# Antibody mutations at an arginine-rich site on a PemK/MazF toxin

The site on this type II toxin-antitoxin system PemK/MazF family toxin, from Actinomycetota, posed a mixed chemical problem. Its strands and loops placed several arginines among acidic, small polar and nonpolar residues, all of which an antibody Fv had to accommodate within one footprint.

Target sequence: MVGDERTANSRLAERGGWRLVARGEIWWSDDEVLGRRPVLVLSRDAVLPALQRPLVAPLTTRIRDLPTEVVVDVDDGLPQPCVVSLDNVQPLSIALLVERITALSPERMAAVCRALGVATSC

Starting Fv: VH: QVQLVQSGAEVKKPGSSVKVSCKASGYDSDVNEIHWVRQAPGQGLEWMGEIYISYGYADYNQRFKGRVTITADESTSTAYMELSSLRSEDTAVYYCARMYRDLVERSDIWGQGTLVTVSS VL: DIVMTQTPLSLSVTPGQPASISCRSSQSLVDIFGYTHLHWYLQKPGQSPQLLIYEASNRASGVPDRFSGSGSGTDFTLKISRVEAEDVGVYYCMQDFSSSPTFGQGTKLEIK

Predicted structure:
Amino acid sequence: MVGDERTANSRLAERGGWRLVARGEIWWSDDEVLGRRPVLVLSRDAVLPALQRPLVAPLTTRIRDLPTEVVVDVDDGLPQPCVVSLDNVQPLSIALLVERITALSPERMAAVCRALGVATSC
Amino acid sequence: QVQLVQSGAEVKKPGSSVKVSCKASGYDSDVNEIHWVRQAPGQGLEWMGEIYISYGYADYNQRFKGRVTITADESTSTAYMELSSLRSEDTAVYYCARMYRDLVERSDIWGQGTLVTVSS
Amino acid sequence: DIVMTQTPLSLSVTPGQPASISCRSSQSLVDIFGYTHLHWYLQKPGQSPQLLIYEASNRASGVPDRFSGSGSGTDFTLKISRVEAEDVGVYYCMQDFSSSPTFGQGTKLEIK
């Protein structure tokens, strides 16, 4: 069940207009405002199959050492160090998530949650 | 709509310090990052550092080697740049700016500039 | 520091004629996402600098379409298709690829 669950989600994600995205995944996005840029999916898995505009955080290569930034690197599946910016969380149409790059570990997602707490004063 | 208004011109002696203020005013919903850029007479632009007002975090151009301190007062939407151990080469116009950002911000806003003259 | 080199440093142009300004960086300004961290500014006489072009080729809000930017990697060009009197000033390229942004030396544009 556990191994099959991830494999099944990947196959559905690759079959055209019906894509399964999961919380903690980084996807290439193709948005007019953000531009072509990787984003981290933040919305909880329970709502993602029905959600038209999940919450995402964009990635940037400019690392500023802010408490609202989470560094991600080759150990996370990215070609070089960059940051997830929790100050720029926004909804994004799920149709604009065009290609999956990687998925962050539970430990990384815990850091993301802490940074989001700082960004929202929670 | 948003304006950055800087403090007035200053004349300083070598070895002293100067503190320039930069206040965001007008209809203001989103000025949270301020850069400092200087321009010596007849010369080009030199980036000095930046601050994120809400977090109080500043980054500096290492060429100033700890002579510059950038601070902010979030309650008044004001950033400050203090330059110490002034030399005659520090004579310049000092600008504050909200500069272009690669995620959401597509425009810039510059203060009017503050002339600092360092002479004996 | 990333060194930004502009050519020419001074340019005198007949009104209505084109102008071209080059900027070269000491290293590539393209990040792993494909964004180019090169921007163009204009400082008109007696004024603060203003953004003209961001990310090599995108015009800032309110910038006339006679201004265009191109280039990638280390070589960049700003073009003015037909120079007007209001275009007088000093043009700067700037990189924010590194944590310490740097400007080119500037190119002074004059009307002859």

All structures were modelled, and all effects on binding were predicted from them rather than measured. Numbering is sequential along each chain; antibody residues are marked VH or VL, and unmarked residues belong to the target.

Initially, CDR-H2 lay along the target loop from R62 to T68, CDR-H3 reached R37, P58 and T60, and CDR-L1 covered W28, P38 and T61. Each mutant was built on and compared with the baseline, the best design up to that point.

## VH Y57K

VH Y57K scored above the starting design and became the baseline. The CDR-H2 tyrosine had rested on L66, whereas lysine lay against D65 and hydrogen-bonded to the R64 backbone. A flexible, positive donor probably suited this carbonyl and its acidic neighbor. R62 also switched salt-bridge partners, from VH E50 to VL D96.

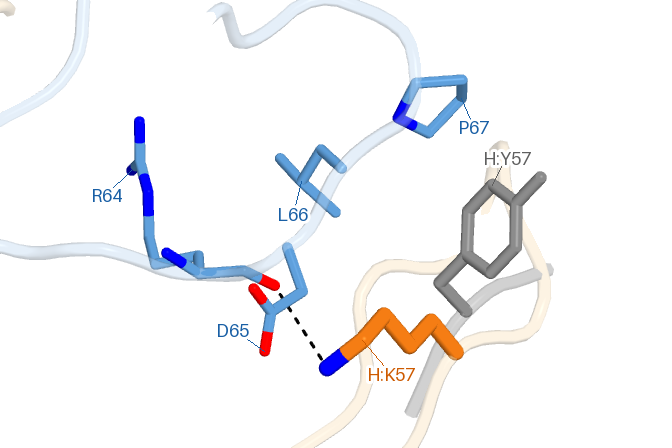
VH Y57K near R64, D65 and L66, with the old side chain gray, the new one orange and target residues blue. Here and below, any dashes link polar atoms that lie close in one sampled model; a bond that most other predictions lack is treated as absent in the text.

## VL P101Y

VL P101Y scored about level with the baseline and was not kept. The CDR-L3 proline had made no persistent target contact, and tyrosine only grazed R62, apparently too lightly to matter.

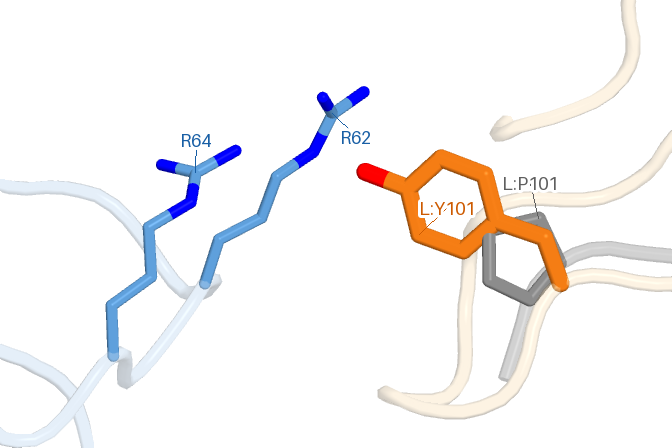
VL P101Y with target R62 and R64.

## VH D102H and VL D96A

Together, VH D102H and VL D96A were computed to be strongly unfavorable. VH D102 had formed a salt bridge with R37 and a hydrogen bond with T60, while VL D96 had paired with R62. The mutant could not be placed reliably on the target. Removing both arginine partners was a plausible cause, but their effects were not separated.

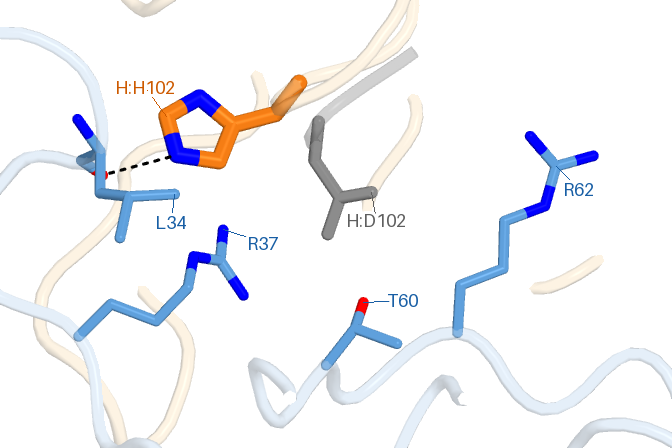
VH D102H with target R37, T60 and R62.

## VH R106Y

VH R106Y was computed to be neutral, leaving the baseline unchanged. The CDR-H3 arginine's hydrogen bond to the V33 backbone disappeared, and tyrosine found no lasting partner, while VH R101 settled against R62. The lost bond seemed either minor or compensated.

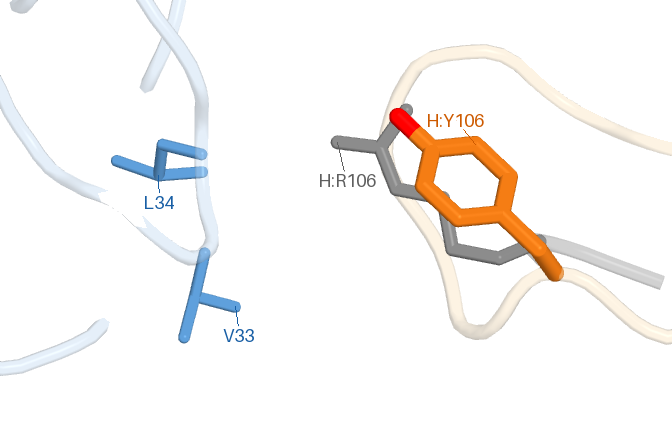
VH R106Y beside target V33 and L34.

## VH R101D and VL Y35I

The mutant combining VH R101D and VL Y35I scored far above the baseline, and both mutations were carried forward. VH R101 had no stable contact in the baseline, but aspartate formed a salt bridge with R64. VL Y35 had lain against R36 and R37 and hydrogen-bonded to the R36 backbone; isoleucine merely brushed these arginines. Reversing the charge beside a basic loop was the more obvious explanation, although neither mutation was tested alone.

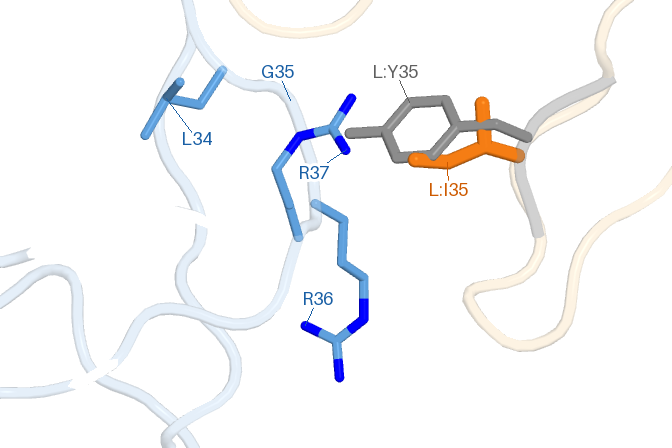
VL Y35I beside target R36 and R37.

## VL F33Y

VL F33Y scored far below the new baseline. The CDR-L1 phenylalanine had nestled among W28, P38, L59, T60, T61 and C82. Tyrosine retained these contacts except T60, and VH E50 regained its salt bridge with R62. Such small changes hardly explained the loss, which may have reflected the cost of burying a hydroxyl in a snug, largely nonpolar pocket.

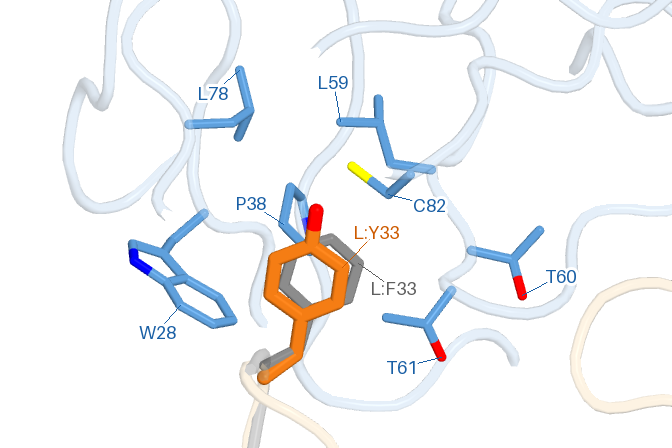
VL F33Y among target W28, P38, L59, T60, T61 and C82.

## VH D101K

VH D101K was computed to be unfavorable. The salt bridge with R64 gave way to a positive charge near that arginine, which now paired with VH E33. Lost attraction and added repulsion probably both contributed, supporting an acid at VH position 101.

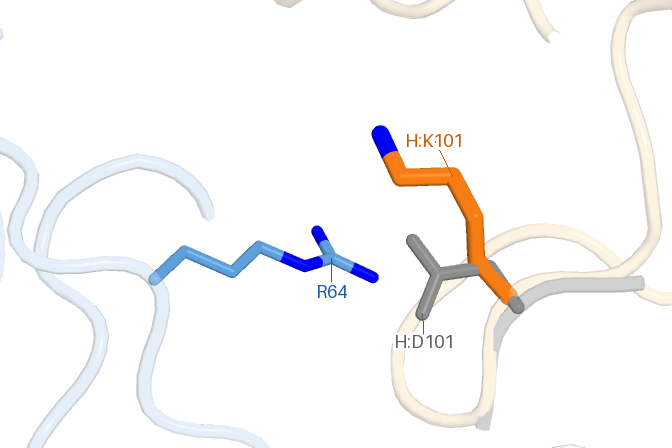
VH D101K beside target R64.

## VH Y55W

With VH Y55W, the design scored about the same, so tyrosine stayed. Both CDR-H2 rings lay against L66, P67 and T68. Tryptophan gave up the hydrogen bond to D87 and reached V118, suggesting an even trade of polar for nonpolar contact.

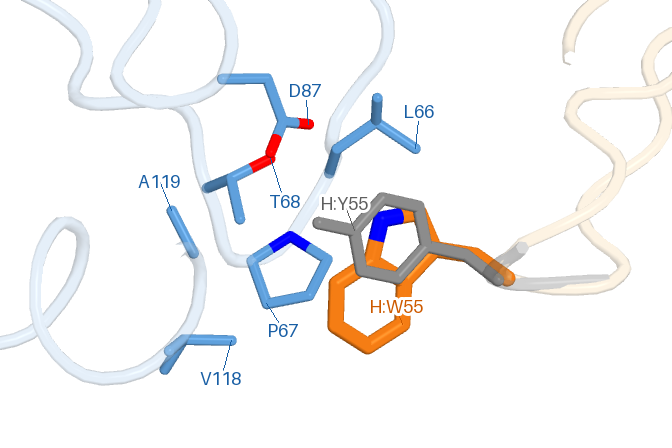
VH Y55W with target L66, P67, T68, D87 and V118.

## VL I35P and VL S98G

The pairing of VL I35P with VL S98G scored below the baseline. Proline kept only a glancing contact with R37, and VL position 98 engaged the target in neither form. Elsewhere, VH Y52 no longer rested on R64 and VH D102 lost its backbone hydrogen bond with R37, though VH E33 and VH E50 gained salt bridges. Both mutations could have altered loop flexibility and so acted indirectly.

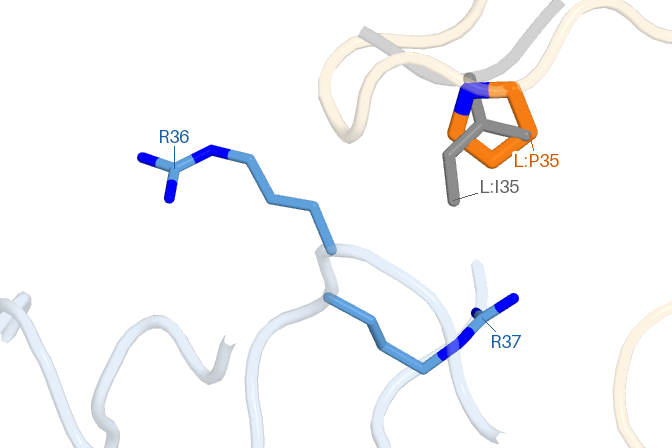
VL I35P near target R36 and R37.

## VL I32R

VL I32R was computed to be unfavorable. The CDR-L1 isoleucine had touched T61, P79 and Q80, and arginine lost the T61 contact without gaining a salt bridge. This uncharged patch apparently offered little in return for partly desolvating a charge.

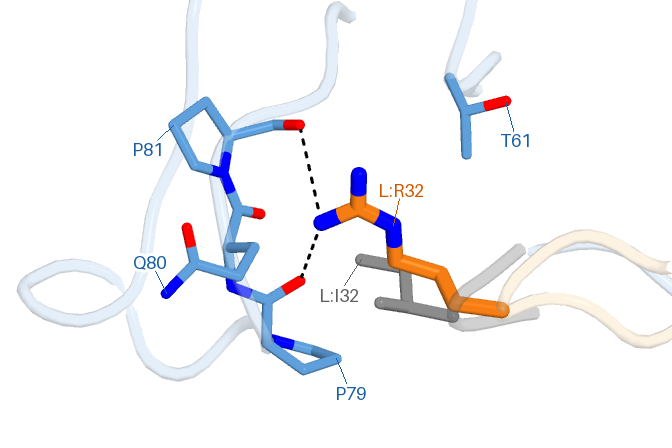
VL I32R with target T61, P79 and Q80.

## VH E105L

VH E105L scored on a par with the baseline and was not adopted. Leucine reached V33, where the CDR-H3 glutamate had made no consistent contact. The added nonpolar contact seemed to be worth little.

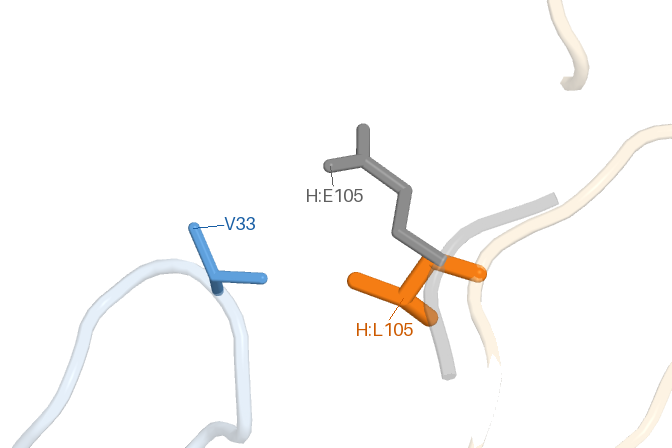
VH E105L beside target V33.

## VH D102G and VL H37T

Combined, VH D102G and VL H37T scored below the baseline. Glycine preserved the backbone hydrogen bond with R37 but lost the salt bridges to R37 and R64 and the hydrogen bond to T60. Threonine dropped the histidine's faint contact with T61. The links from VH D101 to R64 and VL D31 to T61 also broke. New contacts elsewhere, with R64, N88 and Q90, apparently did not make up for this polar network, and each mutation's share remained unresolved.

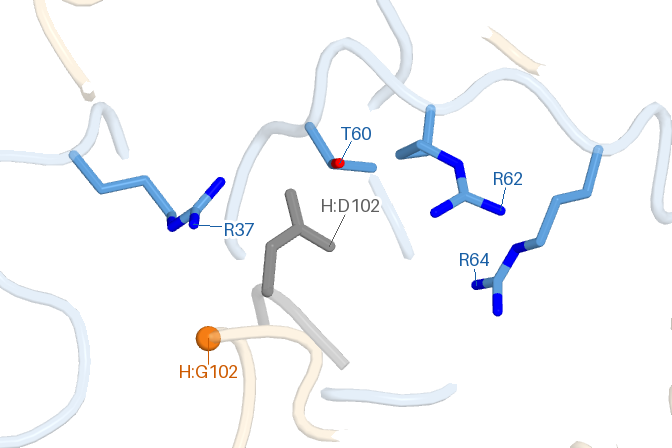
VH D102G among target R37, T60, R62 and R64.

## VH L103S

VH L103S was computed to be highly unfavorable. The CDR-H3 leucine had fitted against R37, P58, T60 and N88. Serine still touched P58 and T60 and hydrogen-bonded to N88, while other residues picked up contacts, including a salt bridge from VL E55 to R37. These gains seemed a poor substitute for leucine's nonpolar bulk.

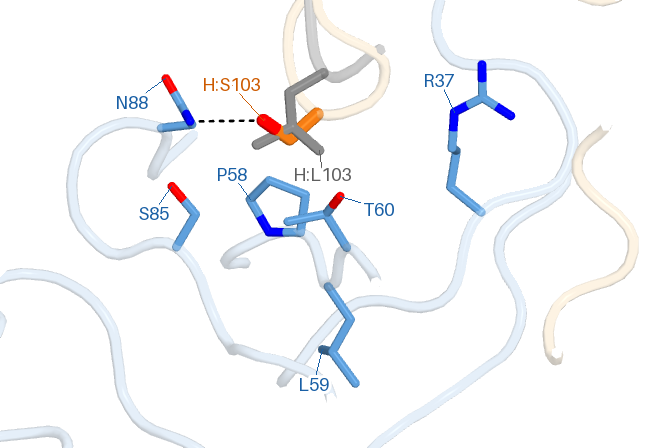
VH L103S among target R37, P58, T60 and N88.

## VL I32M

VL I32M was computed to be favorable and joined the baseline. Methionine maintained the contacts with T61, P79 and Q80 and extended to C82. Its flexible chain probably filled the patch more completely than isoleucine, without the charge that arginine had brought.

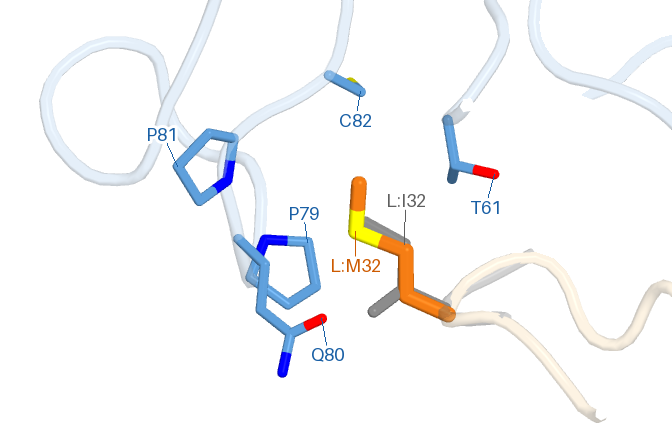
VL I32M with target T61, P79, Q80 and C82.

## VH L103N and VL F33Q

The mutant carrying VH L103N and VL F33Q scored far below the baseline. Amides replaced the leucine lying on P58 and the phenylalanine beside W28 and L59, and modelling yielded no dependable arrangement of the complex. The result was consistent with the single mutants, in which added polarity at either position had been costly.

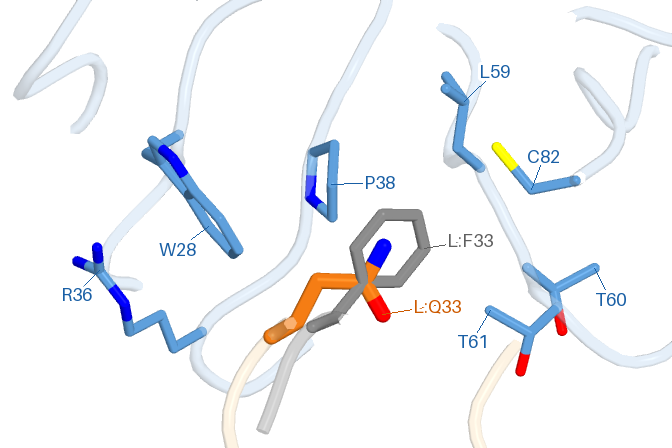
VL F33Q among target W28, P38, L59 and C82.

## VH D101W and VH L103Q

VH D101W with VH L103Q was computed to be very unfavorable. Tryptophan leaned on R62 in place of the salt bridge to R64. Glutamine hydrogen-bonded to N88 but lost leucine's contacts with R37, P58 and T60, and R37 exchanged its salt bridge with VH D102 for one with VL E55. Lost charge pairing and lost nonpolar contact could both have contributed.

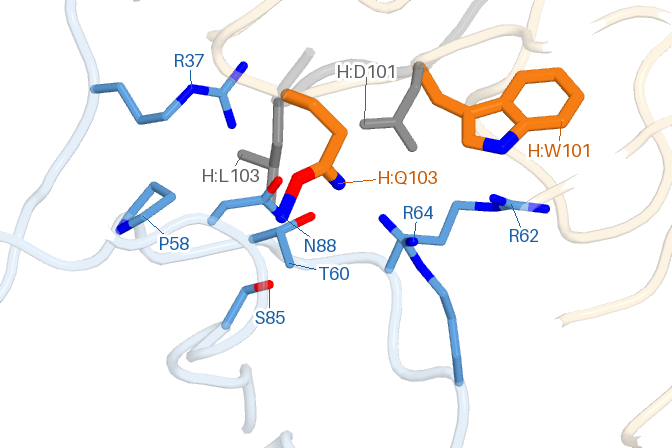
VH L103Q and VH D101W with target R37, P58, T60, R62, R64 and N88.

## The design with VH Y57K, VH R101D, VL I32M and VL Y35I

The best design carried these four mutations and scored far above the start, with a confidently modelled interface.

Final Fv: VH: QVQLVQSGAEVKKPGSSVKVSCKASGYDSDVNEIHWVRQAPGQGLEWMGEIYISYGKADYNQRFKGRVTITADESTSTAYMELSSLRSEDTAVYYCARMYDDLVERSDIWGQGTLVTVSS VL: DIVMTQTPLSLSVTPGQPASISCRSSQSLVDMFGITHLHWYLQKPGQSPQLLIYEASNRASGVPDRFSGSGSGTDFTLKISRVEAEDVGVYYCMQDFSSSPTFGQGTKLEIK

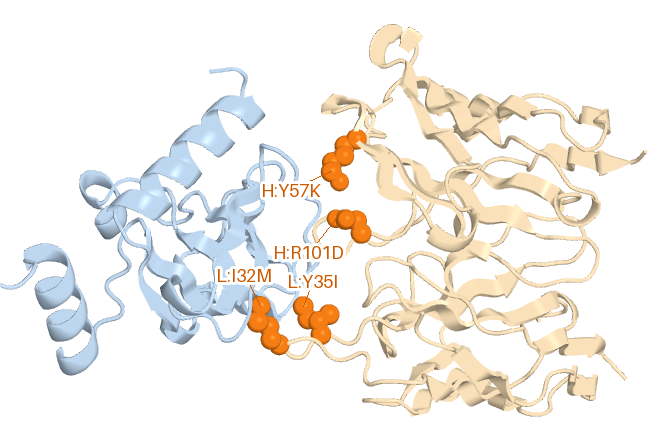
The final complex, with the target pale blue, the Fv pale orange and side chains that differ from the start as orange spheres.

The predictions favored nonpolar anchors flanked by complementary charges. The anchors were phenylalanine at VL 33, in the pocket lined by W28, P38, L59 and C82, and leucine at VH 103, against P58 and T60. Methionine at VL 32 extended the nonpolar contact. Aspartates at VH 101 and VH 102 paired with R64 and R37, while lysine at VH 57 donated a hydrogen bond to the backbone beside D65. Either tyrosine or tryptophan served at VH 55, and the mutations tried at VH 105, VH 106 and VL 101 made little difference.

The predictions weighed most heavily against polar groups at either anchor, even a single added hydroxyl. They also disfavored positive charge at VH 101 or VL 32 and, on the evidence of paired mutations only, removing the acid at VH 102 or introducing proline at VL 35 together with glycine at VL 98.